Interviewer: How does a small helical protein grip a surface where exposed aromatic and aliphatic side chains sit among charged and polar ones? It has to cover the greasy parts without stranding polar groups that lose their water. That is the problem posed by this DUF5071 domain-containing protein from Chitinophaga.

The target sequence is: MKRYLPKQKLDMEAVEYLQTCNFADIRQDVPALLEWLQDLNWMVGDGIGDYLRPHVNEIKEDILPILLSDDDQWKYGIVICLLYTTTVKLDEAYLPVLQRMAADPVGEEKDWELDEWAEKILRKQV

The starting design, an 80-residue minibinder, is: MDEALREYLIEQLEEAREDFSEKMLEFAEQNDPESREAYLDALEEFLERLEEAAAELGIDDDLIDMMIRRLRMQIRINKR

In silico complex, binder last:
Amino acid sequence: MKRYLPKQKLDMEAVEYLQTCNFADIRQDVPALLEWLQDLNWMVGDGIGDYLRPHVNEIKEDILPILLSDDDQWKYGIVICLLYTTTVKLDEAYLPVLQRMAADPVGEEKDWELDEWAEKILRKQV
Amino acid sequence: MDEALREYLIEQLEEAREDFSEKMLEFAEQNDPESREAYLDALEEFLERLEEAAAELGIDDDLIDMMIRRLRMQIRINKR
Repeated sequence: MKRYLPKQKLDMEAVEYLQTCNFADIRQDVPALLEWLQDLNWMVGDGIGDYLRPHVNEIKEDILPILLSDDDQWKYGIVICLLYTTTVKLDEAYLPVLQRMAADPVGEEKDWELDEWAEKILRKQV
Repeated sequence: MDEALREYLIEQLEEAREDFSEKMLEFAEQNDPESREAYLDALEEFLERLEEAAAELGIDDDLIDMMIRRLRMQIRINKR
């Protein structure tokens, strides 16, 4: 078990250790880290978000499948912790799904306000 | 601006934030109905103090707006 992977929702030691890790060394475990963004009640998710936020374009292949899924709560965590809050200009690969969420929210996306958040993200790219 | 009012609002907000943090840890640890209810009560109080401070102090900051909307969402989801 890697030290930077939280063992449970109170595992702030793992999150603190993650901050010291070189991104290339942990890249293979980004999908496991992203799972912690499904429920934003816990502090581990925020710490993982802080670590990954500068790398949103490097990990687009792991993020995009979530945005294209039907797990709207997970989309919300991704948007709040990563896509809205990043200072990095988003890779154009993100634009089609954000444009769709803004214009035509499906499932529970509107309940999660993902249309409004997607619009805010898109406005930042112009 | 009345400095006494500003200090009061910031003090109330800080107290609510500290209580919310404490209840979050208790809920995470105990994960039972009582700790969950205490967490939600503290979350609602923190949101009220944040909204009050933002309105009274005229804060029009994107980060504060995101925090308010996130707290509202957290409350709504946990009450479903």

Designer: Every structure and outcome here is computed by a model, with nothing measured. In the starting complex, binder helix 1 lies against target K9, L10, W42 and M43, while helix 2 reaches target N41. Helix 3 runs past the target's aromatic Y76, Y84, W112 and W117 and acidic D46, D111, E113 and E116. Each variant is compared with the parent sequence, meaning the best design so far.

Interviewer: What happens with Y39→H/D65→G/R69→K?

Designer: It comes out behind in the prediction. Binder R69, on helix 3, forms salt bridges with target E113 and E116; lysine keeps the charge but retains only the contact with target W117. On helix 2, H39 loses the tyrosine's hydrogen bond to target N41, and binder F27 and A28 slip off target W42. Glycine may also loosen helix 3, so no single mutation can be blamed.

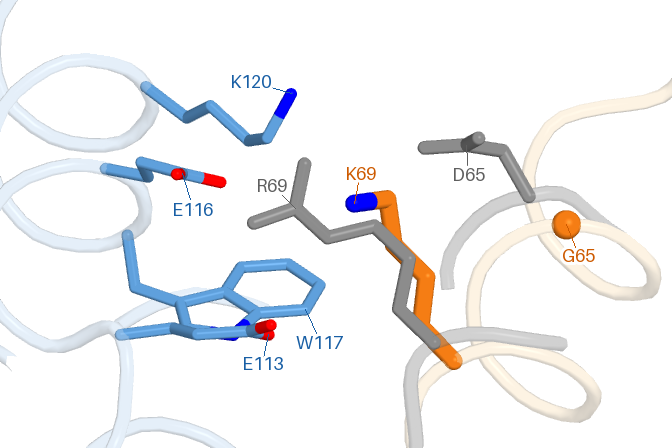
R69→K and D65→G near target E113, E116, W117 and K120, with old side chains gray, new ones orange and target residues blue. Only one of the repeated predictions is pictured each time, with dashes for its possible hydrogen bonds; a bond that most other predictions lack is treated as absent in the text.

Interviewer: And M73→I, on helix 3?

Designer: This variant underperforms in silico. Isoleucine touches the same target residues as methionine, Y76, W112 and E113, so the contacts don't explain the loss. Its branching close to the backbone may fit less well than a flexible, unbranched chain.

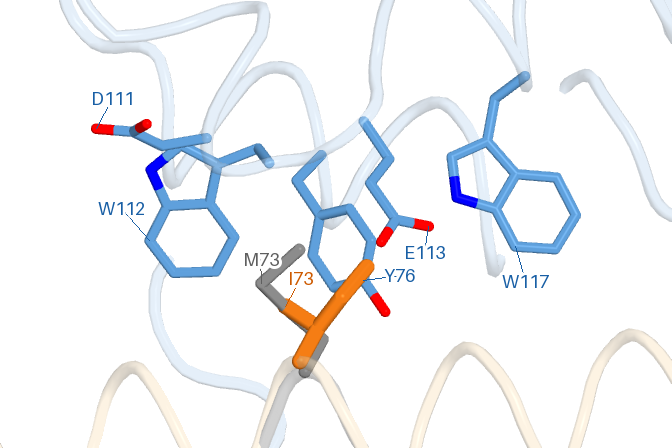
M73→I with target Y76, D111, W112, E113 and W117.

Interviewer: How does R70→Q fare?

Designer: It comes out far behind in the prediction. Binder R70, on helix 3, forms a salt bridge with target D46, hydrogen-bonds to the backbone of L40 and lies against L40 and I80. The shorter, neutral glutamine only grazes that area. Binder F27 and A28 also lose target W42, though L25 gains target M43. I infer that arginine's reach and charge help seat the whole binder.

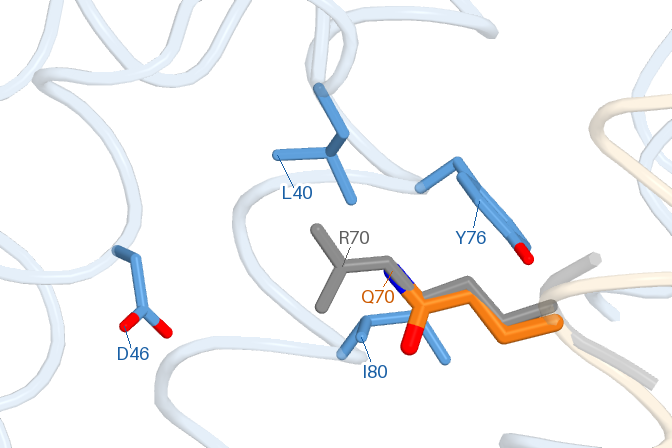
R70→Q with target L40, D46, Y76 and I80.

Interviewer: What about Y39→R/R70→Q?

Designer: The pair underperforms in silico by a wide margin. Binder Q70 again gives up the arginine's bonds, and R39 leaves target N41 without finding another partner. Binder R17 picks up a salt bridge to target D46, but M24, F27 and A28 on the same helix lose hydrophobic contacts. Pairing that aspartate from elsewhere is apparently not enough here.

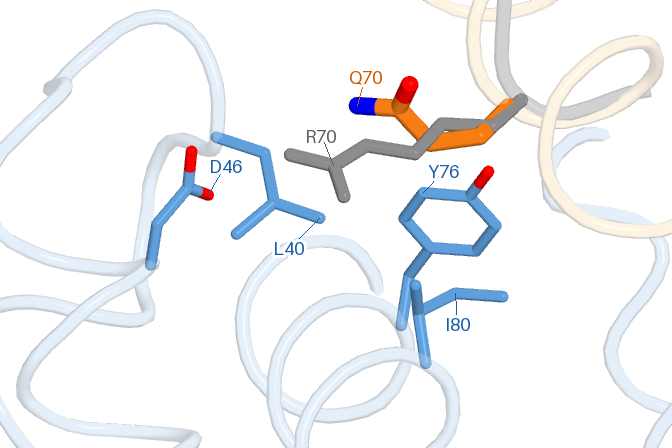
R70→Q beside target L40, D46, Y76 and I80.

Interviewer: Where does R69→H/R70→F/N78→Q land?

Designer: Behind the parent sequence in the prediction. Binder H69 trades salt bridges for hydrogen bonds to target Y76, E113 and W117, and F70 rests against target W42 and I80 but cannot pair with D46. Binder positions 78 and 39 both lose hydrogen bonds to target N41, and helix 1 loses contact with target W42. Binder D62 gains target Y84 and K124, yet the new contacts seem not to repay the old.

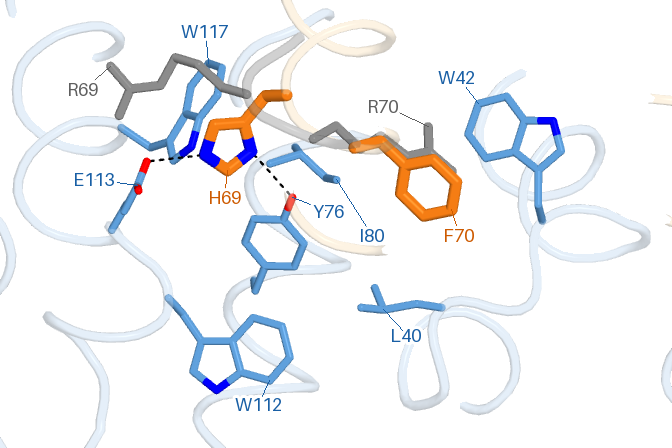
R69→H and R70→F among target L40, W42, Y76, I80, W112, E113 and W117.

Interviewer: What does Y39→F/Q74→E/I77→L do?

Designer: It underperforms in silico. Binder Y39 and Q74 each hydrogen-bond to target N41, and neither replacement stays in contact. Glutamate lacks the amide's donor group and brings a negative charge near target D39, which may be unfavorable. Binder L77 still covers target W112. Elsewhere, binder R69 loses target E113 and helix 1 loses target W42, despite added contacts from binder L25 and D62.

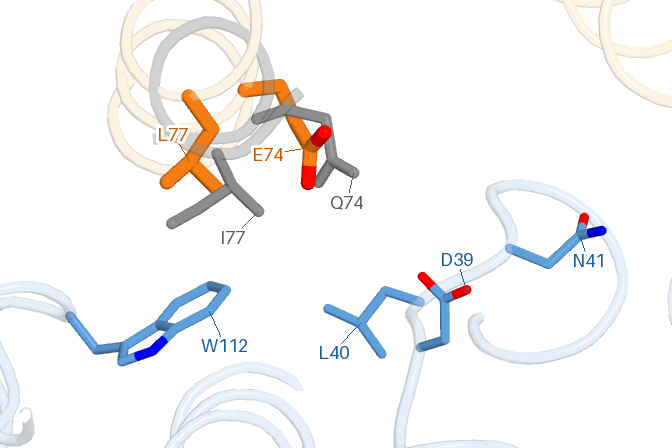
Q74→E and I77→L with target D39, L40, N41 and W112.

Interviewer: And D62→I/Q74→N?

Designer: The prediction puts it far behind. On helix 3, I62 settles against target Y84 and K124, and binder L63 gains target T85. But binder N74, a methylene shorter than glutamine, only brushes target L40 and N41 and loses the hydrogen bond. Reach probably matters at 74, although the mutation at 62 could share the blame.

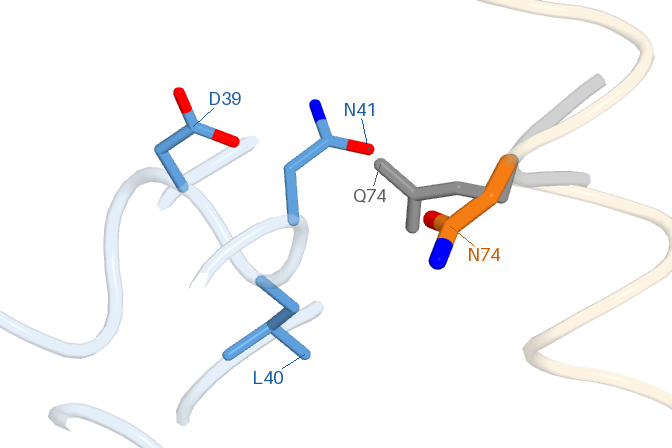
Q74→N near target D39, L40 and N41.

Interviewer: How about A28→Y/R69→Y/Q74→M?

Designer: This one underperforms heavily in silico. The model cannot place the binder reliably, so any explanation rests on the old contacts. Binder A28, on helix 1, nestles among target K9, L10 and W42, where tyrosine may be too big. The other mutations remove the charge that pairs with target E113 and E116 and the amide that bonds to target N41.

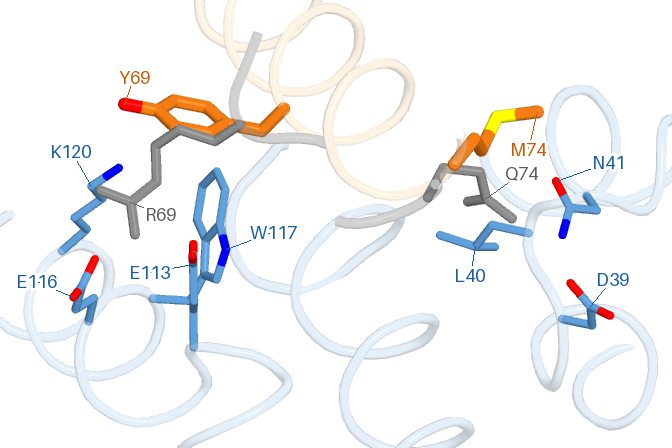
R69→Y and Q74→M with target D39, L40, N41, E113, E116, W117 and K120.

Interviewer: What comes of D62→W/M73→L/R76→S?

Designer: It comes out far behind in the prediction, with no trustworthy arrangement of the complex. Serine is probably too short for the hydrogen bond that binder R76 makes to the backbone of target D111. Leucine changes the shape presented to target Y76 and W112, and tryptophan adds bulk near target Y84. Their effects cannot be separated.

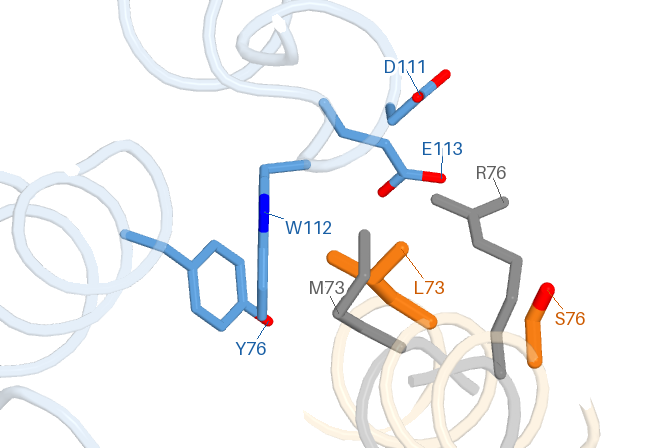
M73→L and R76→S, laid onto the parent's pose, with target Y76, D111, W112 and E113.

Interviewer: What about R69→Q alone?

Designer: It underperforms in silico. Binder Q69 still leans on target W117 but loses the salt bridges to E113 and E116, while binder Q74 gains a hydrogen bond to the backbone of target L40. Arginine's pairing with the acids therefore seems worth its closeness to the positive target K120. The earlier lysine also lost those bridges, so geometry may matter along with charge.

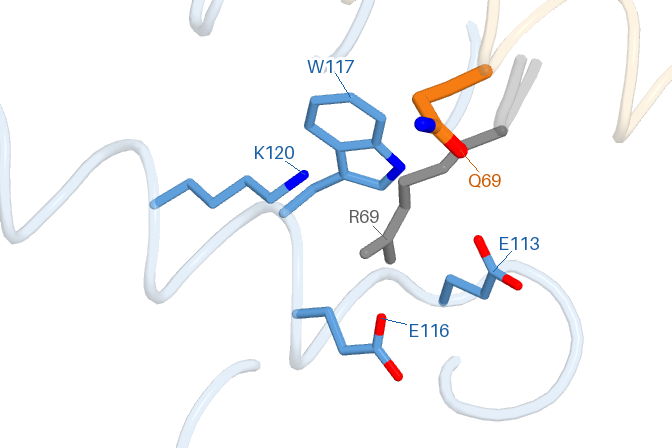
R69→Q with target E113, E116, W117 and K120.

Interviewer: And E7→I/M73→R?

Designer: It falls far behind in the prediction, and the binder's placement becomes uncertain. Binder E7, on helix 1, has no lasting contact with the target, which makes position 73 the likelier cause. Despite the nearby acids, a large charged group may fit poorly against target Y76 and W112. An effect of I7 on the fold remains possible.

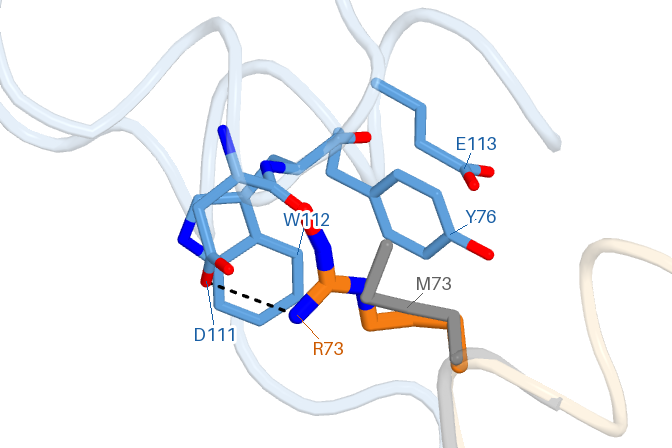
M73→R with target Y76, D111, W112 and E113.

Interviewer: How does A28→L/D65→W/M73→F do?

Designer: It underperforms badly in silico, again without a dependable complex. All three side chains grow: binder 28 beside target K9, L10 and W42, binder 65 near target K120, and binder 73 against target Y76 and W112. Crowding is a plausible cause, but I can't say where.

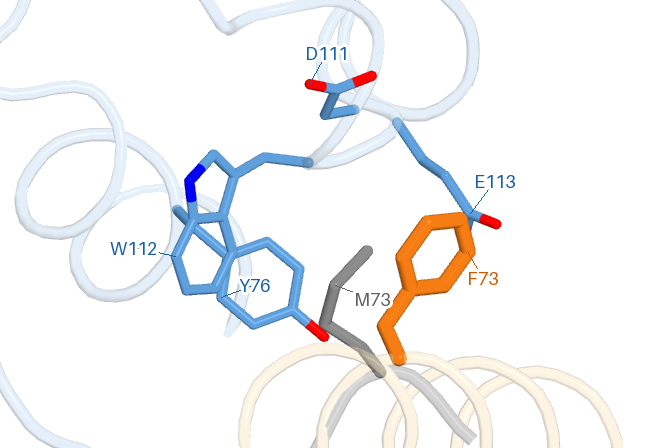
M73→F, laid onto the parent's pose, with target Y76, D111, W112 and E113.

Interviewer: What happens with M73→Q?

Designer: It comes out ahead in the prediction and becomes the parent sequence. Binder Q73 keeps contact with target Y76 and W112, gives up E113, and hydrogen-bonds to the backbone of target D111, a bond that binder R76 now loses. Glutamine is unbranched near the backbone and close to methionine in size. The site seems to favor that slim shape with a neutral polar tip, which isoleucine, leucine, arginine and phenylalanine do not offer.

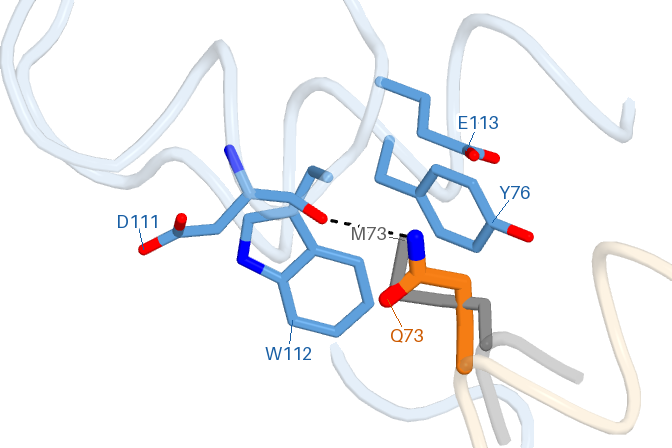
M73→Q with target Y76, D111, W112 and E113.

Interviewer: And S21→I/M66→L?

Designer: The pair outperforms the parent in silico, and both mutations carry forward. On helix 3, L66 keeps methionine's contacts with target I80, Y84 and W117 but drops T85, while binder E29 loses target L10. Binder 21, on helix 1, stays clear of the target either way. The contacts don't account for the gain; leucine may fit the hydrophobic patch more snugly, or I21 may steady the binder.

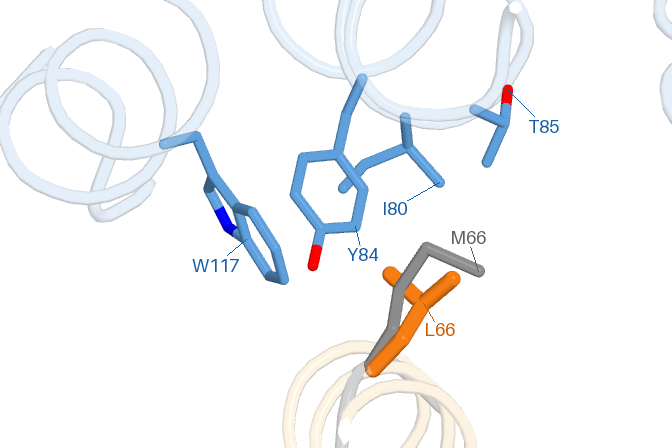
M66→L with target I80, Y84, T85 and W117.

Interviewer: What does L25→V/N31→D/Y39→F give?

Designer: A variant that comes out ahead in the prediction, so all three join the parent sequence. On helix 1, V25 sits against target L10, which leucine only skimmed, and binder E29 regains that residue. Binder F39 loses its hydrogen bond to target N41 but stays against it, and binder Q74 adds close contact there. D31, in a binder loop, makes no lasting target contact. Better seating around target L10 could explain the gain, but no mutation is isolated.

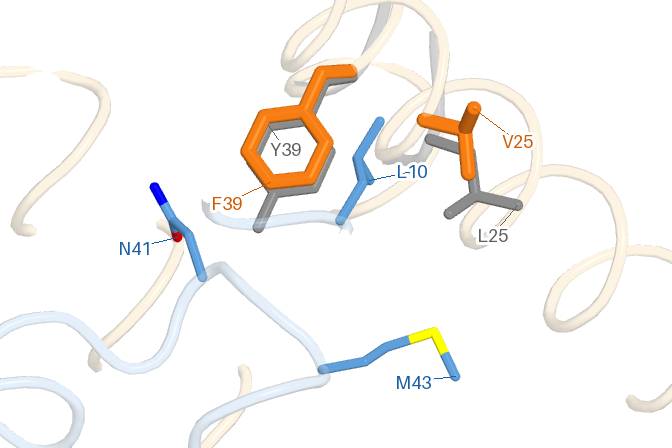
Y39→F and L25→V with target L10, N41 and M43.

Interviewer: How does D19→N/R36→K/D65→E compare?

Designer: It comes out level in the prediction, and the parent sequence stays. Binder 19 and 36, on helices 1 and 2, do not engage the target. The longer E65 reaches target K120 and forms a salt bridge, but an exposed ion pair competes with water and may add little.

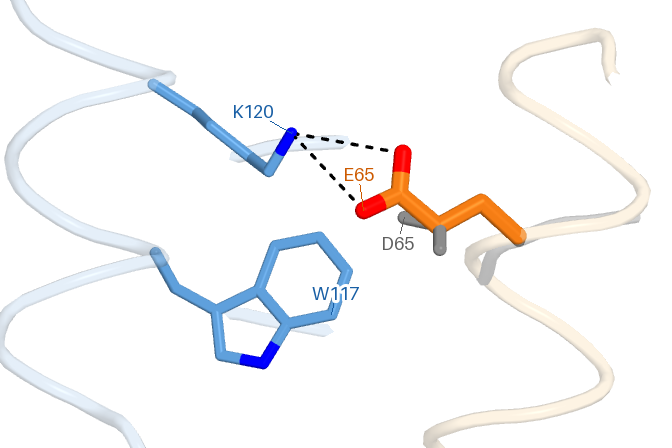
D65→E with target W117 and K120.

Interviewer: And F20→L/F39→Y?

Designer: It performs about the same in silico, so neither mutation is kept. Binder Y39 restores the hydrogen bond to target N41, while position 20 on helix 1 remains off the interface. Binder M24 gains target L10, and Q74 shifts its close contact from target N41 to L40. The hydroxyl appears optional, since either ring can rest against the asparagine.

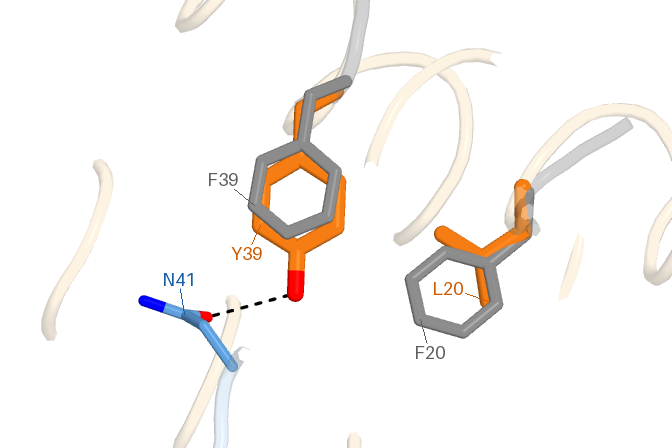
F39→Y and F20→L, with target N41.

Interviewer: Which design is best overall?

Designer: The one carrying S21→I/L25→V/N31→D/Y39→F/M66→L/M73→Q. It comes out far ahead of the start in the prediction, with a confidently modelled interface, though real binding remains unknown.

Its sequence is: MDEALREYLIEQLEEAREDFIEKMVEFAEQDDPESREAFLDALEEFLERLEEAAAELGIDDDLIDLMIRRLRQQIRINKR

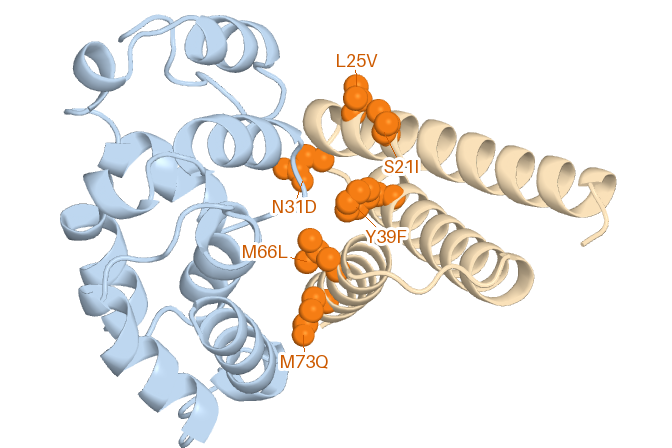
The whole final complex, with the target pale blue, the binder pale orange and side chains that differ from the start as orange spheres.

Interviewer: So what does this target want from a binder?

Designer: The predictions favor a helix 3 with arginine at 70 for target D46 and the L40 backbone, and arginine at 69 for target E113 and E116. At binder 73 they favor glutamine, lying against target Y76 and W112 and bonding to the D111 backbone. Binder L66 covers target I80, Y84 and W117, and binder I77 covers target W112.

Around target N41, the favored arrangement has binder Q74 and N78 supplying hydrogen bonds and phenylalanine or tyrosine at 39. On helix 1, binder M24, V25, F27 and a small A28 cover the patch formed by target L10, W42 and M43.

The predictions argue against replacing either arginine and against isoleucine at 73. With less certainty, because those mutations come in groups, they also disfavor bulk at 28 or 73, charge at 73, and a shorter or acidic side chain at 74. Extra contacts at the rim, from binder 62 or 65, bring no predicted gain in these variants and appear to be no substitute for the central bonds.